User: The target is a hemerythrin family protein from Cyanophyceae.

Target sequence: MTIAVWRDEYHTGHPEIDQQHQQLFQLVNQIHHLTQSEQPDHAAIYSQLNEFASCAITHFDLEEALMAQHGYPNFAVHCQTHRALVNKVQTLLTKFDQTAETQVAVVTEVLADWMVHHIRGEDRQMIRFFQASNAVEISGSLISTGIERIAELSQA

Starting minibinder: MSDEAIDGIKARFDAKYGPFEPDGDYTYANLLEVLTPEEKAWFASQEGPVFVAVAVMKEIRRRSQ

Structure prediction before any mutation:
Amino acid sequence: MTIAVWRDEYHTGHPEIDQQHQQLFQLVNQIHHLTQSEQPDHAAIYSQLNEFASCAITHFDLEEALMAQHGYPNFAVHCQTHRALVNKVQTLLTKFDQTAETQVAVVTEVLADWMVHHIRGEDRQMIRFFQASNAVEISGSLISTGIERIAELSQA
Amino acid sequence: MSDEAIDGIKARFDAKYGPFEPDGDYTYANLLEVLTPEEKAWFASQEGPVFVAVAVMKEIRRRSQ
Repeated sequence: MTIAVWRDEYHTGHPEIDQQHQQLFQLVNQIHHLTQSEQPDHAAIYSQLNEFASCAITHFDLEEALMAQHGYPNFAVHCQTHRALVNKVQTLLTKFDQTAETQVAVVTEVLADWMVHHIRGEDRQMIRFFQASNAVEISGSLISTGIERIAELSQA
Repeated sequence: MSDEAIDGIKARFDAKYGPFEPDGDYTYANLLEVLTPEEKAWFASQEGPVFVAVAVMKEIRRRSQ
């Protein structure tokens, strides 16, 4: 059964973000499916959880770089939500030998809920900010790039 | 978390942001802005505060139907 159903409304319009979101949906669905097998493959589940964590980190690094580039005001809180997902998966991986497949299935459901909520909430607000920033630059009494804003925020 | 606590959060959430949009959700930052100091402390004390917040927001949305 597919627990994370992709819908057209989840598209952000950024092709790399959208591809990574769909990849994460595919991975969480595959992990959940593996936990439902009559004889679950413990090593395959572990391997797919590691792949999910790796893909999630790569994806969040992209979003965080874009947020920094655009000077997104809610950068810190948005990053906090990213760390929460990664920590959840890494904790599961750390305790995997003591974790029943039914508990893994529950975690995958939690991850799926998190992803849908995050895309519909945090990412939607983030993307709307990027679009409004570009419109202001085009209308342009003051041209500020995300790079200039990142440099200003990063100065120690 | 009790039903009464969730209803209190929901009332403040609804007053500040209005009803949920069909195609979107509110953020963790949005939730934090309507929490009392005691509620913020409660969330911070939880294992996985962000996931607890997602569950609470999902329940608030459910109660809005």

Reply: Every structure here is predicted, and every binding outcome is computed from those structures, not measured.

User: Binder Gly48, in a loop, has no steady contact with the target. What does Gly48 to Asp do?

Reply: It is predicted to strengthen binding. Asp48 forms a salt bridge with target Lys88, and pairing those opposite charges probably explains the gain. This variant becomes the parent for further mutations.

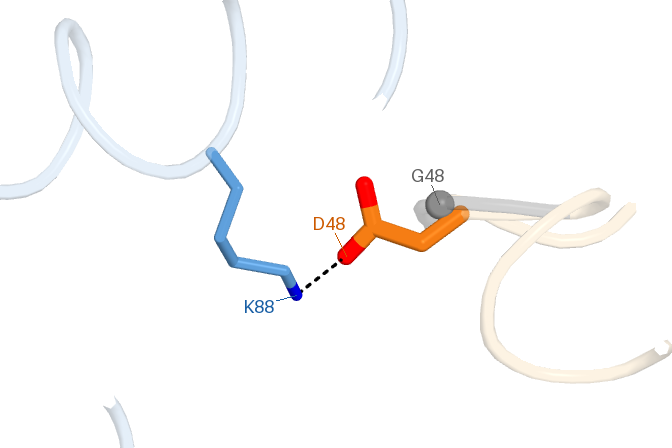
Gly48 to Asp beside target Lys88, with the old residue gray, the new one orange and target residues blue. In every panel, a dashed line is a polar contact in that particular model; the text counts only contacts that most of the models share.

User: What about Asp25 to Ser, Phe51 to Met and Met57 to Asp together?

Reply: Loop residue Asp25 touches target His117 and holds Arg120 by a salt bridge and a backbone hydrogen bond. In binder helix 4, Phe51 lies against target Ala84, Leu85, Lys88, Val110, Leu111 and Trp114, and Met57 against His117.

The variant is predicted to weaken binding, so the parent stays. Ser25 loses its hold, Met51 covers less of its patch, and Asp57 hydrogen bonds to target His117. Releasing Arg120 is a plausible cause, though these mutations are not separated here.

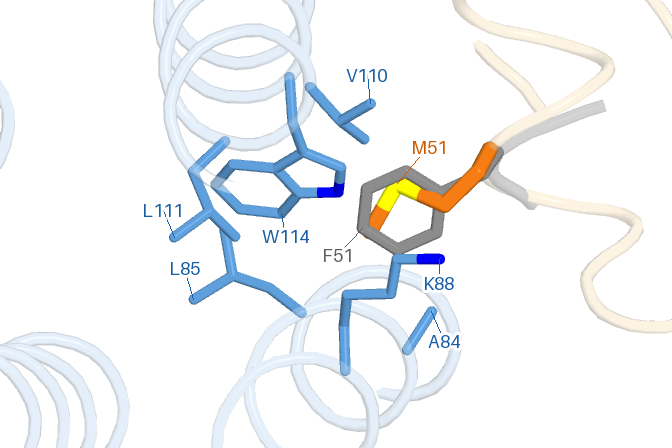
Phe51 to Met among target Ala84, Leu85, Lys88, Val110, Leu111 and Trp114.

User: Suppose Phe51 to Met comes with Phe13 to Leu and Glu39 to Asp, at positions in helices 1 and 3 that lack target contacts?

Reply: That combination is predicted to stabilize the complex, and all three mutations carry forward. Leu13 and Asp39 stay off the interface, while Met51 keeps the ring's partners except target Leu111. Binder Gly24 gains a backbone hydrogen bond to target Arg120, and Val54 meets target Asp113. Flexible methionine may settle well into this largely hydrophobic patch, but it cannot take sole credit.

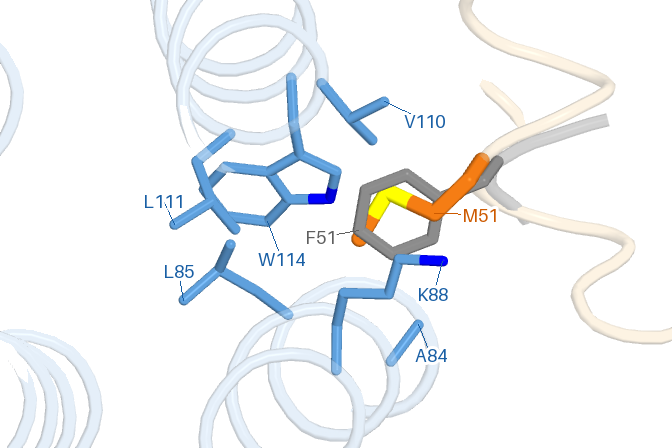
Phe51 to Met at the target patch of Ala84, Leu85, Lys88, Val110, Leu111 and Trp114.

User: Leu31, in helix 2, has no steady target partner. How does Leu31 to Phe fare?

Reply: Predicted binding is essentially unchanged, and the parent stays. Phe31 finds no partner either, which may be why. Binder Asp23 trades its salt bridge with target Arg124 for a backbone hydrogen bond and nears the like charge of target Glu9.

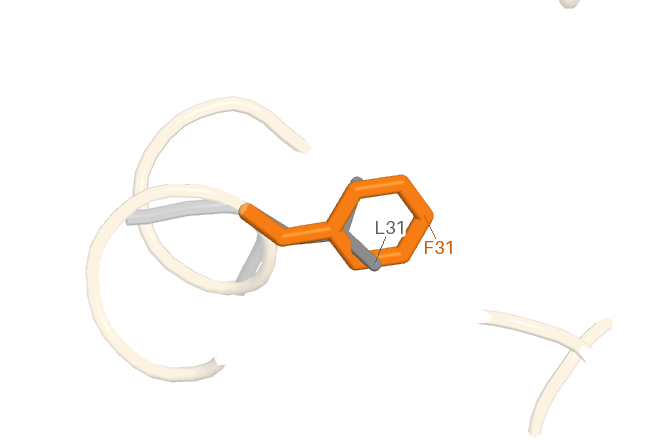
Leu31 to Phe, with no target residue near enough to draw.

User: In the same helix, Asn30 only grazes target Gln125. And Asn30 to Glu?

Reply: The complex is predicted to be about as stable as before, so the mutation is not kept. Glu30 hydrogen bonds to target Gln125, but that bond may only repay the cost of taking both groups from water.

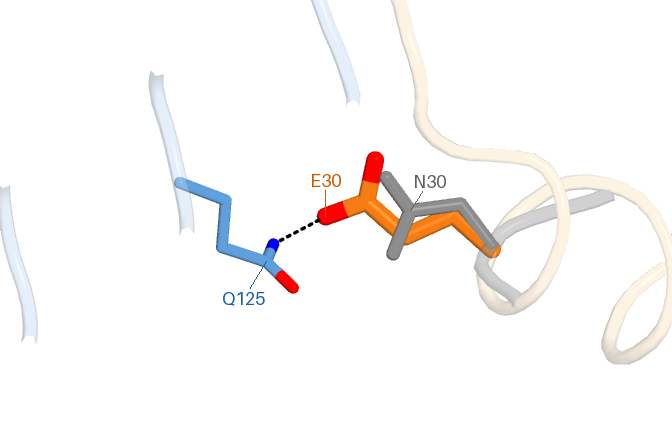
Asn30 to Glu beside target Gln125.

User: What happens with Asp25 to Glu, Tyr26 to Glu and Arg61 to Lys?

Reply: In the parent, Asp25 grips target His117 and Arg120, neighbouring Tyr26 makes a backbone hydrogen bond to His117, and Arg61 in helix 4 sits near the like charge of Arg120.

These mutations are predicted to destabilize the complex and are dropped. The binder adopts a different pose, with Glu26 bridging to target Arg124 and Arg128, Glu25 against negatively charged target Glu9, and Lys61 out of contact. The new salt bridges apparently cannot replace the loop's original fit.

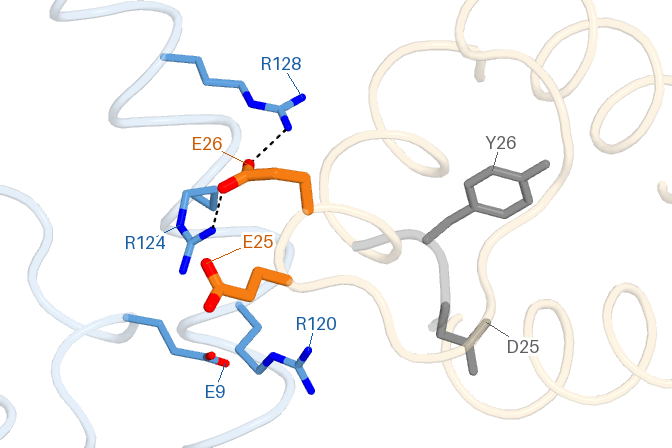
Asp25 to Glu and Tyr26 to Glu near target Glu9, Arg120, Arg124 and Arg128, with the parent overlaid on the new pose.

User: Lys58, in helix 4, forms a salt bridge with target Asp113. What does Lys58 to Leu do?

Reply: It is predicted to weaken binding, so lysine stays. Leu58 touches target Asp113 and His117 but offers no charge, and binder Met51 loses target Leu85 and Val110. The bond from binder Gly24 to target Arg120 also goes. A hydrocarbon side chain is probably a poor substitute for a positive partner beside that aspartate.

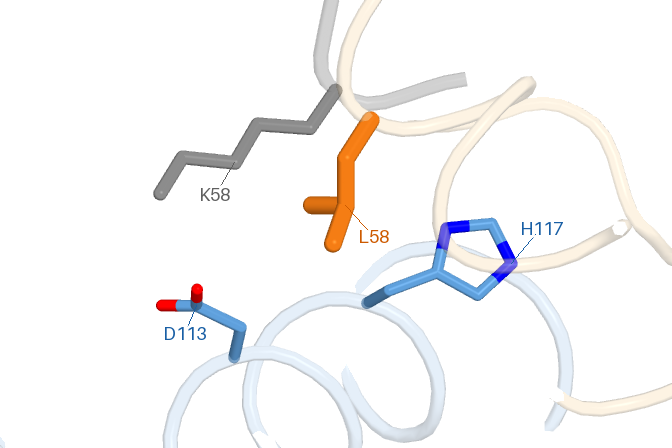
Lys58 to Leu beside target Asp113 and His117.

User: How about Thr27 to Gln, Val50 to Phe and Met57 to Thr?

Reply: Loop residue Thr27 rests against target Glu122 and Gln125. In helix 4, Val50 meets target Thr81 and Ala84, and Met57 meets His117.

The variant is predicted to destabilize the complex greatly and is set aside. Gln27 hydrogen bonds to target Gln125, but Thr57 loses contact and the pose shifts. Phe50 moves into the patch around target Leu85 and Trp114, while binder Met51 leaves target Ala84. The large ring may compete with its neighbour for that space.

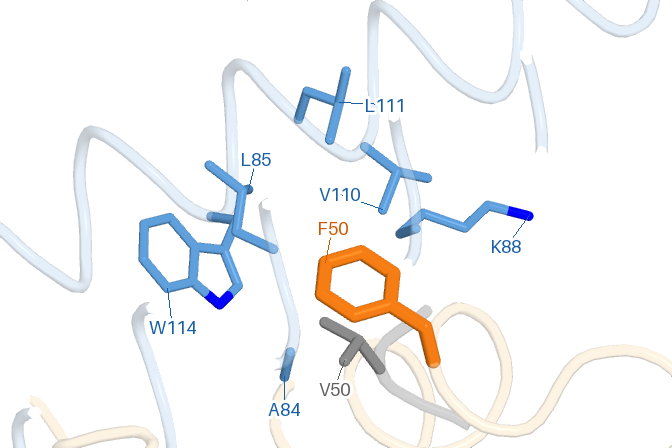
Val50 to Phe near target Ala84, Leu85, Lys88 and Trp114, with the parent overlaid on the new pose.

User: And Asp23 to Gln, Val50 to Asn and Val54 to Glu?

Reply: Loop residue Asp23 touches target Glu9 and pairs with Arg124. Val50 covers target Thr81 and Ala84, and Val54, a helical turn along, covers target Asp113, Trp114 and His117.

Together the mutations are predicted to weaken binding sharply, and none is kept. Gln23 makes a backbone hydrogen bond to target Arg128, Asn50 merely brushes target Gln80, and Glu54 pairs with target Lys88. Binder Glu21 loses its salt bridges to target Arg124 and Arg128. Giving up both valines' nonpolar contacts likely contributes.

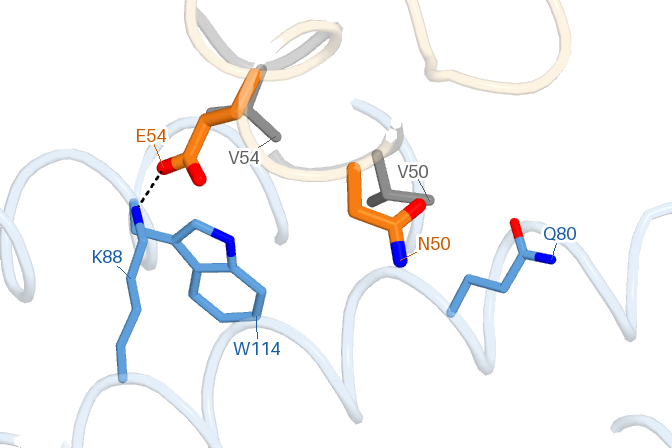
Val54 to Glu and Val50 to Asn near target Gln80, Lys88 and Trp114, with the parent overlaid on the new pose.

User: What if Phe20 to Leu joins Asn30 to Glu and Leu31 to Phe? Loop residue Phe20, like Leu31, lacks steady contact, and Asn30 skims target Gln125.

Reply: This set is predicted to strengthen binding and becomes the parent. Glu30 hydrogen bonds to target Gln125, and binder Asp23 gains a backbone hydrogen bond to target Arg124. Leu20 and Phe31 stay off the interface. Since the mutations at 30 and 31 are each neutral alone, the gain may come from Leu20 or from the combination. The contacts do not settle which.

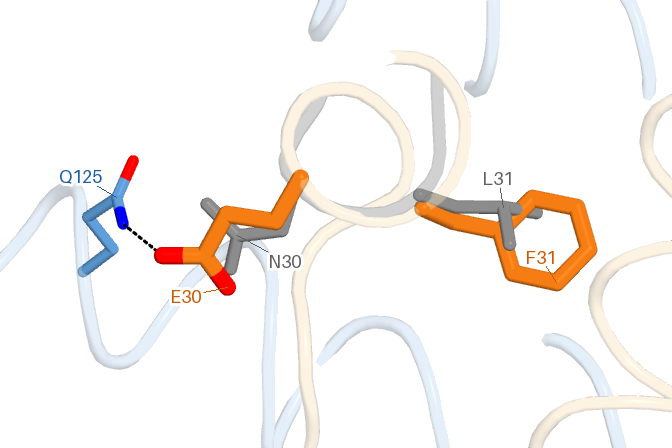
Asn30 to Glu and Leu31 to Phe, with target Gln125.

User: What comes of Ala5 to Glu, Val54 to Ile and Lys58 to Arg?

Reply: Ala5, in helix 1, has no target partner. Val54 lies against target Asp113, Trp114 and His117, and Lys58 pairs with that same Asp113.

The variant is predicted to destabilize the complex, so the parent stands. Glu5 makes no contact, and Ile54 loses target Asp113. Arg58 keeps the salt bridge but approaches positive target Arg120, while binder Met51 slips off target Leu85 and Val110. Extra bulk and repulsion may unseat helix 4, even with such conservative replacements.

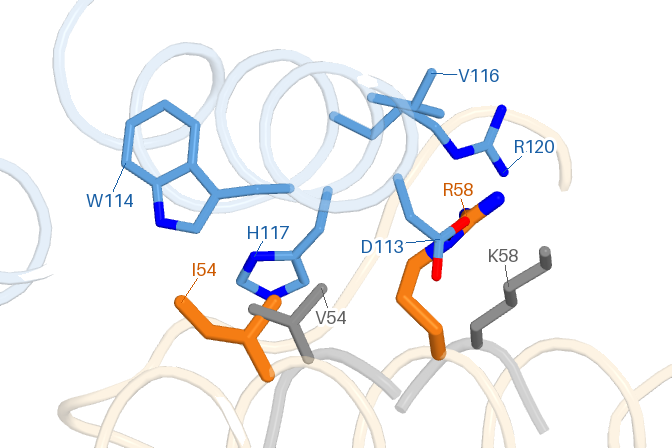
Val54 to Ile and Lys58 to Arg near target Asp113, Trp114, Val116, His117 and Arg120.

User: In the binder's loop, what about Glu21 to Trp, Gly24 to Lys and Tyr26 to Val?

Reply: Glu21 forms salt bridges with target Arg124 and Arg128, while Gly24 and Tyr26 make backbone hydrogen bonds to target Arg120 and His117, respectively.

This trio is predicted to weaken binding severely and is discarded. Val26 keeps its bond, but Trp21 and Lys24 hardly reach the target, and binder Asp25 loses its backbone bond to target Arg120. Removing an acid and adding a base probably suits this arginine-rich surface poorly, and losing glycine may restrict the loop's shape.

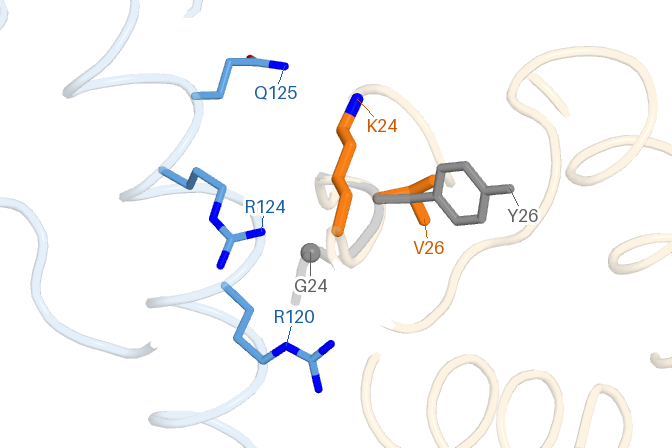
Gly24 to Lys and Tyr26 to Val near target Arg120, Arg124 and Gln125.

User: Asp23 contacts target Glu9 and Arg124, Asp25 target His117 and Arg120, and Lys58 target Asp113. How do Asp23 to Ser, Asp25 to Ser and Lys58 to Glu fare?

Reply: They are predicted to destabilize the complex greatly, leaving the parent in place. The binder cannot be positioned reliably, so its new contacts are unknown. Plausibly, the serines reduce attraction to the target's arginines while Glu58 repels target Asp113.

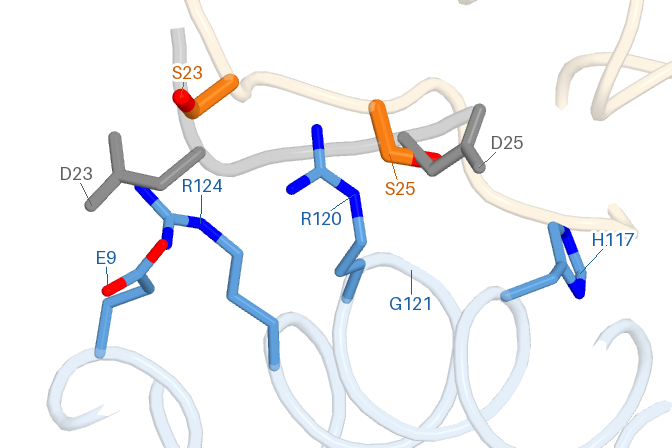
Asp23 to Ser and Asp25 to Ser near target Glu9, His117, Arg120 and Arg124, with the variant overlaid on the parent's pose.

User: What about Tyr26 to Leu, Ala29 to Trp and Met51 to Tyr?

Reply: Tyr26 has its backbone bond to target His117, Ala29 in helix 2 touches target Val77, and Met51 nestles among target Ala84, Leu85, Val110 and Trp114.

The combination is predicted to weaken binding by a wide margin and is not kept. No trustworthy arrangement of the complex emerges. Large rings at 29 and 51 might crowd the interface, but there are no contacts to confirm that.

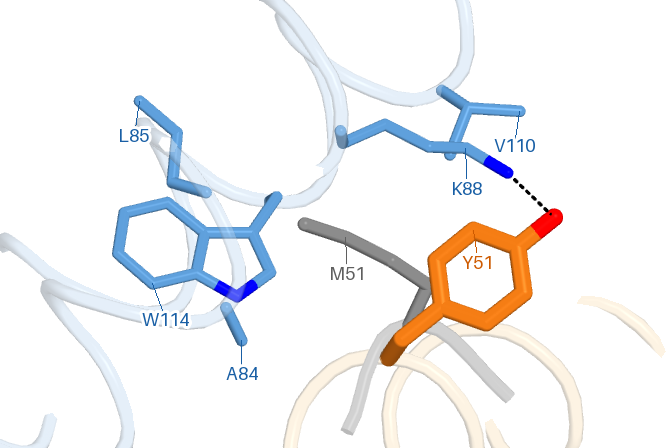
Met51 to Tyr with target Ala84, Leu85, Lys88, Val110 and Trp114.

User: And Asp23 to Glu, Asp25 to Gln and Val50 to Phe? The aspartates lie along target Glu9, His117, Arg120 and Arg124, and the valine against target Thr81 and Ala84.

Reply: The parent stays, because this variant is predicted to destabilize the complex. Glu23 gains a salt bridge with target Arg120 but lies near the like charge of target Glu9. Binder Pro22, Gly24, Gln25 and Tyr26 lose their backbone hydrogen bonds to the target, and Phe50 again moves toward target Leu85 and Trp114. The loop's lost bonds probably outweigh the added contacts.

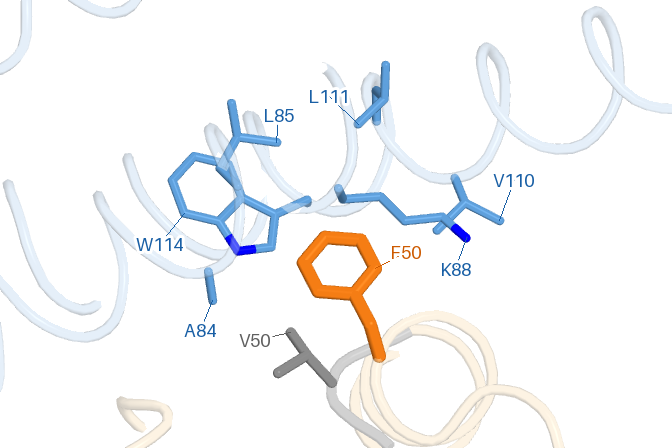
Val50 to Phe near target Ala84, Leu85, Lys88, Val110 and Trp114, with the parent overlaid on the new pose.

User: What do Tyr28 to Trp, Val50 to Ala and Met57 to Thr do?

Reply: Tyr28, in helix 2, leans on target Val77 and Thr81 and makes a backbone hydrogen bond to Glu122. Val50 touches target Thr81 and Ala84, and Met57 target His117.

These mutations are predicted to weaken binding substantially and are dropped. Trp28 leaves target Val77 and hydrogen bonds to His117, which Thr57 still touches. Ala50 loses contact, and binder Ala29 and Glu30 release target Val77 and Gln125. Alanine may be too short, and tryptophan may displace helix 2, though neither effect is isolated.

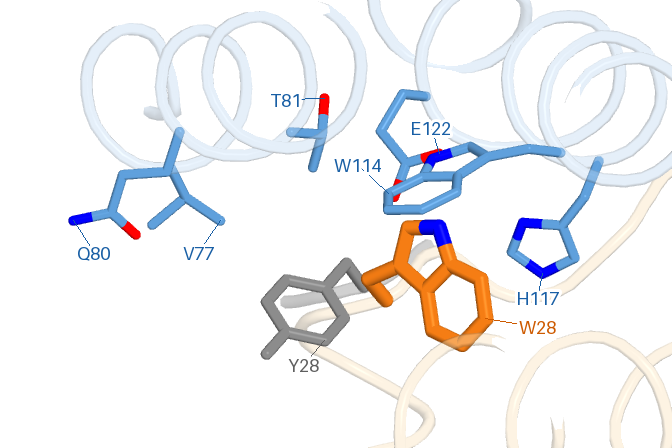
Tyr28 to Trp among target Val77, Gln80, Thr81, Trp114, His117 and Glu122.

User: Which design is best overall?

Reply: It is the parent carrying Phe13 to Leu, Phe20 to Leu, Asn30 to Glu, Leu31 to Phe, Glu39 to Asp, Gly48 to Asp and Phe51 to Met. Together they are predicted to strengthen binding greatly over the start, with a confidently modelled interface.

Final sequence: MSDEAIDGIKARLDAKYGPLEPDGDYTYAEFLEVLTPEDKAWFASQEDPVMVAVAVMKEIRRRSQ

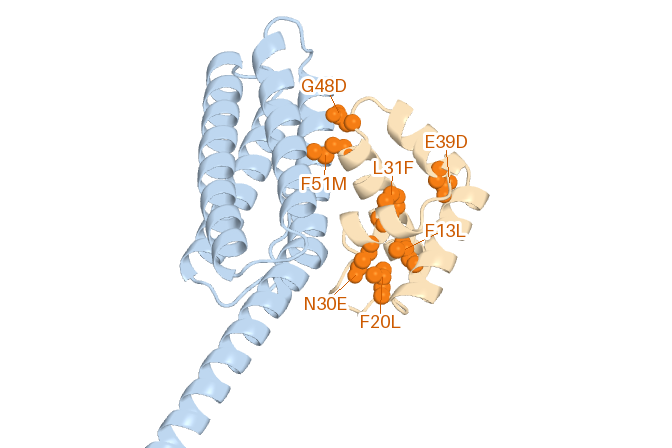
The whole final complex, with the target pale blue, the binder pale orange and side chains that differ from the start as orange spheres.

User: What does this target want from a binder?

Reply: The predictions favor an acidic loop, with Glu21, Asp23 and Asp25 around a flexible Gly24, facing target Arg120, Arg124 and Arg128. Its backbone hydrogen bonds seem to matter alongside its charge. Next to it, binder Tyr28 and a small Ala29 cover target Val77, while Thr27 and Glu30 meet target Gln125.

Along helix 4, they favor moderately sized nonpolar side chains: Val50 against target Thr81 and Ala84, Met51 in the patch around target Leu85 and Trp114, and Val54 and Met57 against target His117. Flanking these are the salt bridges best supported by single mutations, from an acid at 48 to target Lys88 and from lysine at 58 to target Asp113.

The predictions disfavor removing that lysine's charge. With less certainty, since the mutations come in groups, they also disfavor stripping acids from the loop, replacing Asp25, putting larger rings at 28 or 29, and exchanging the valines at 50 and 54 for bulkier or polar residues.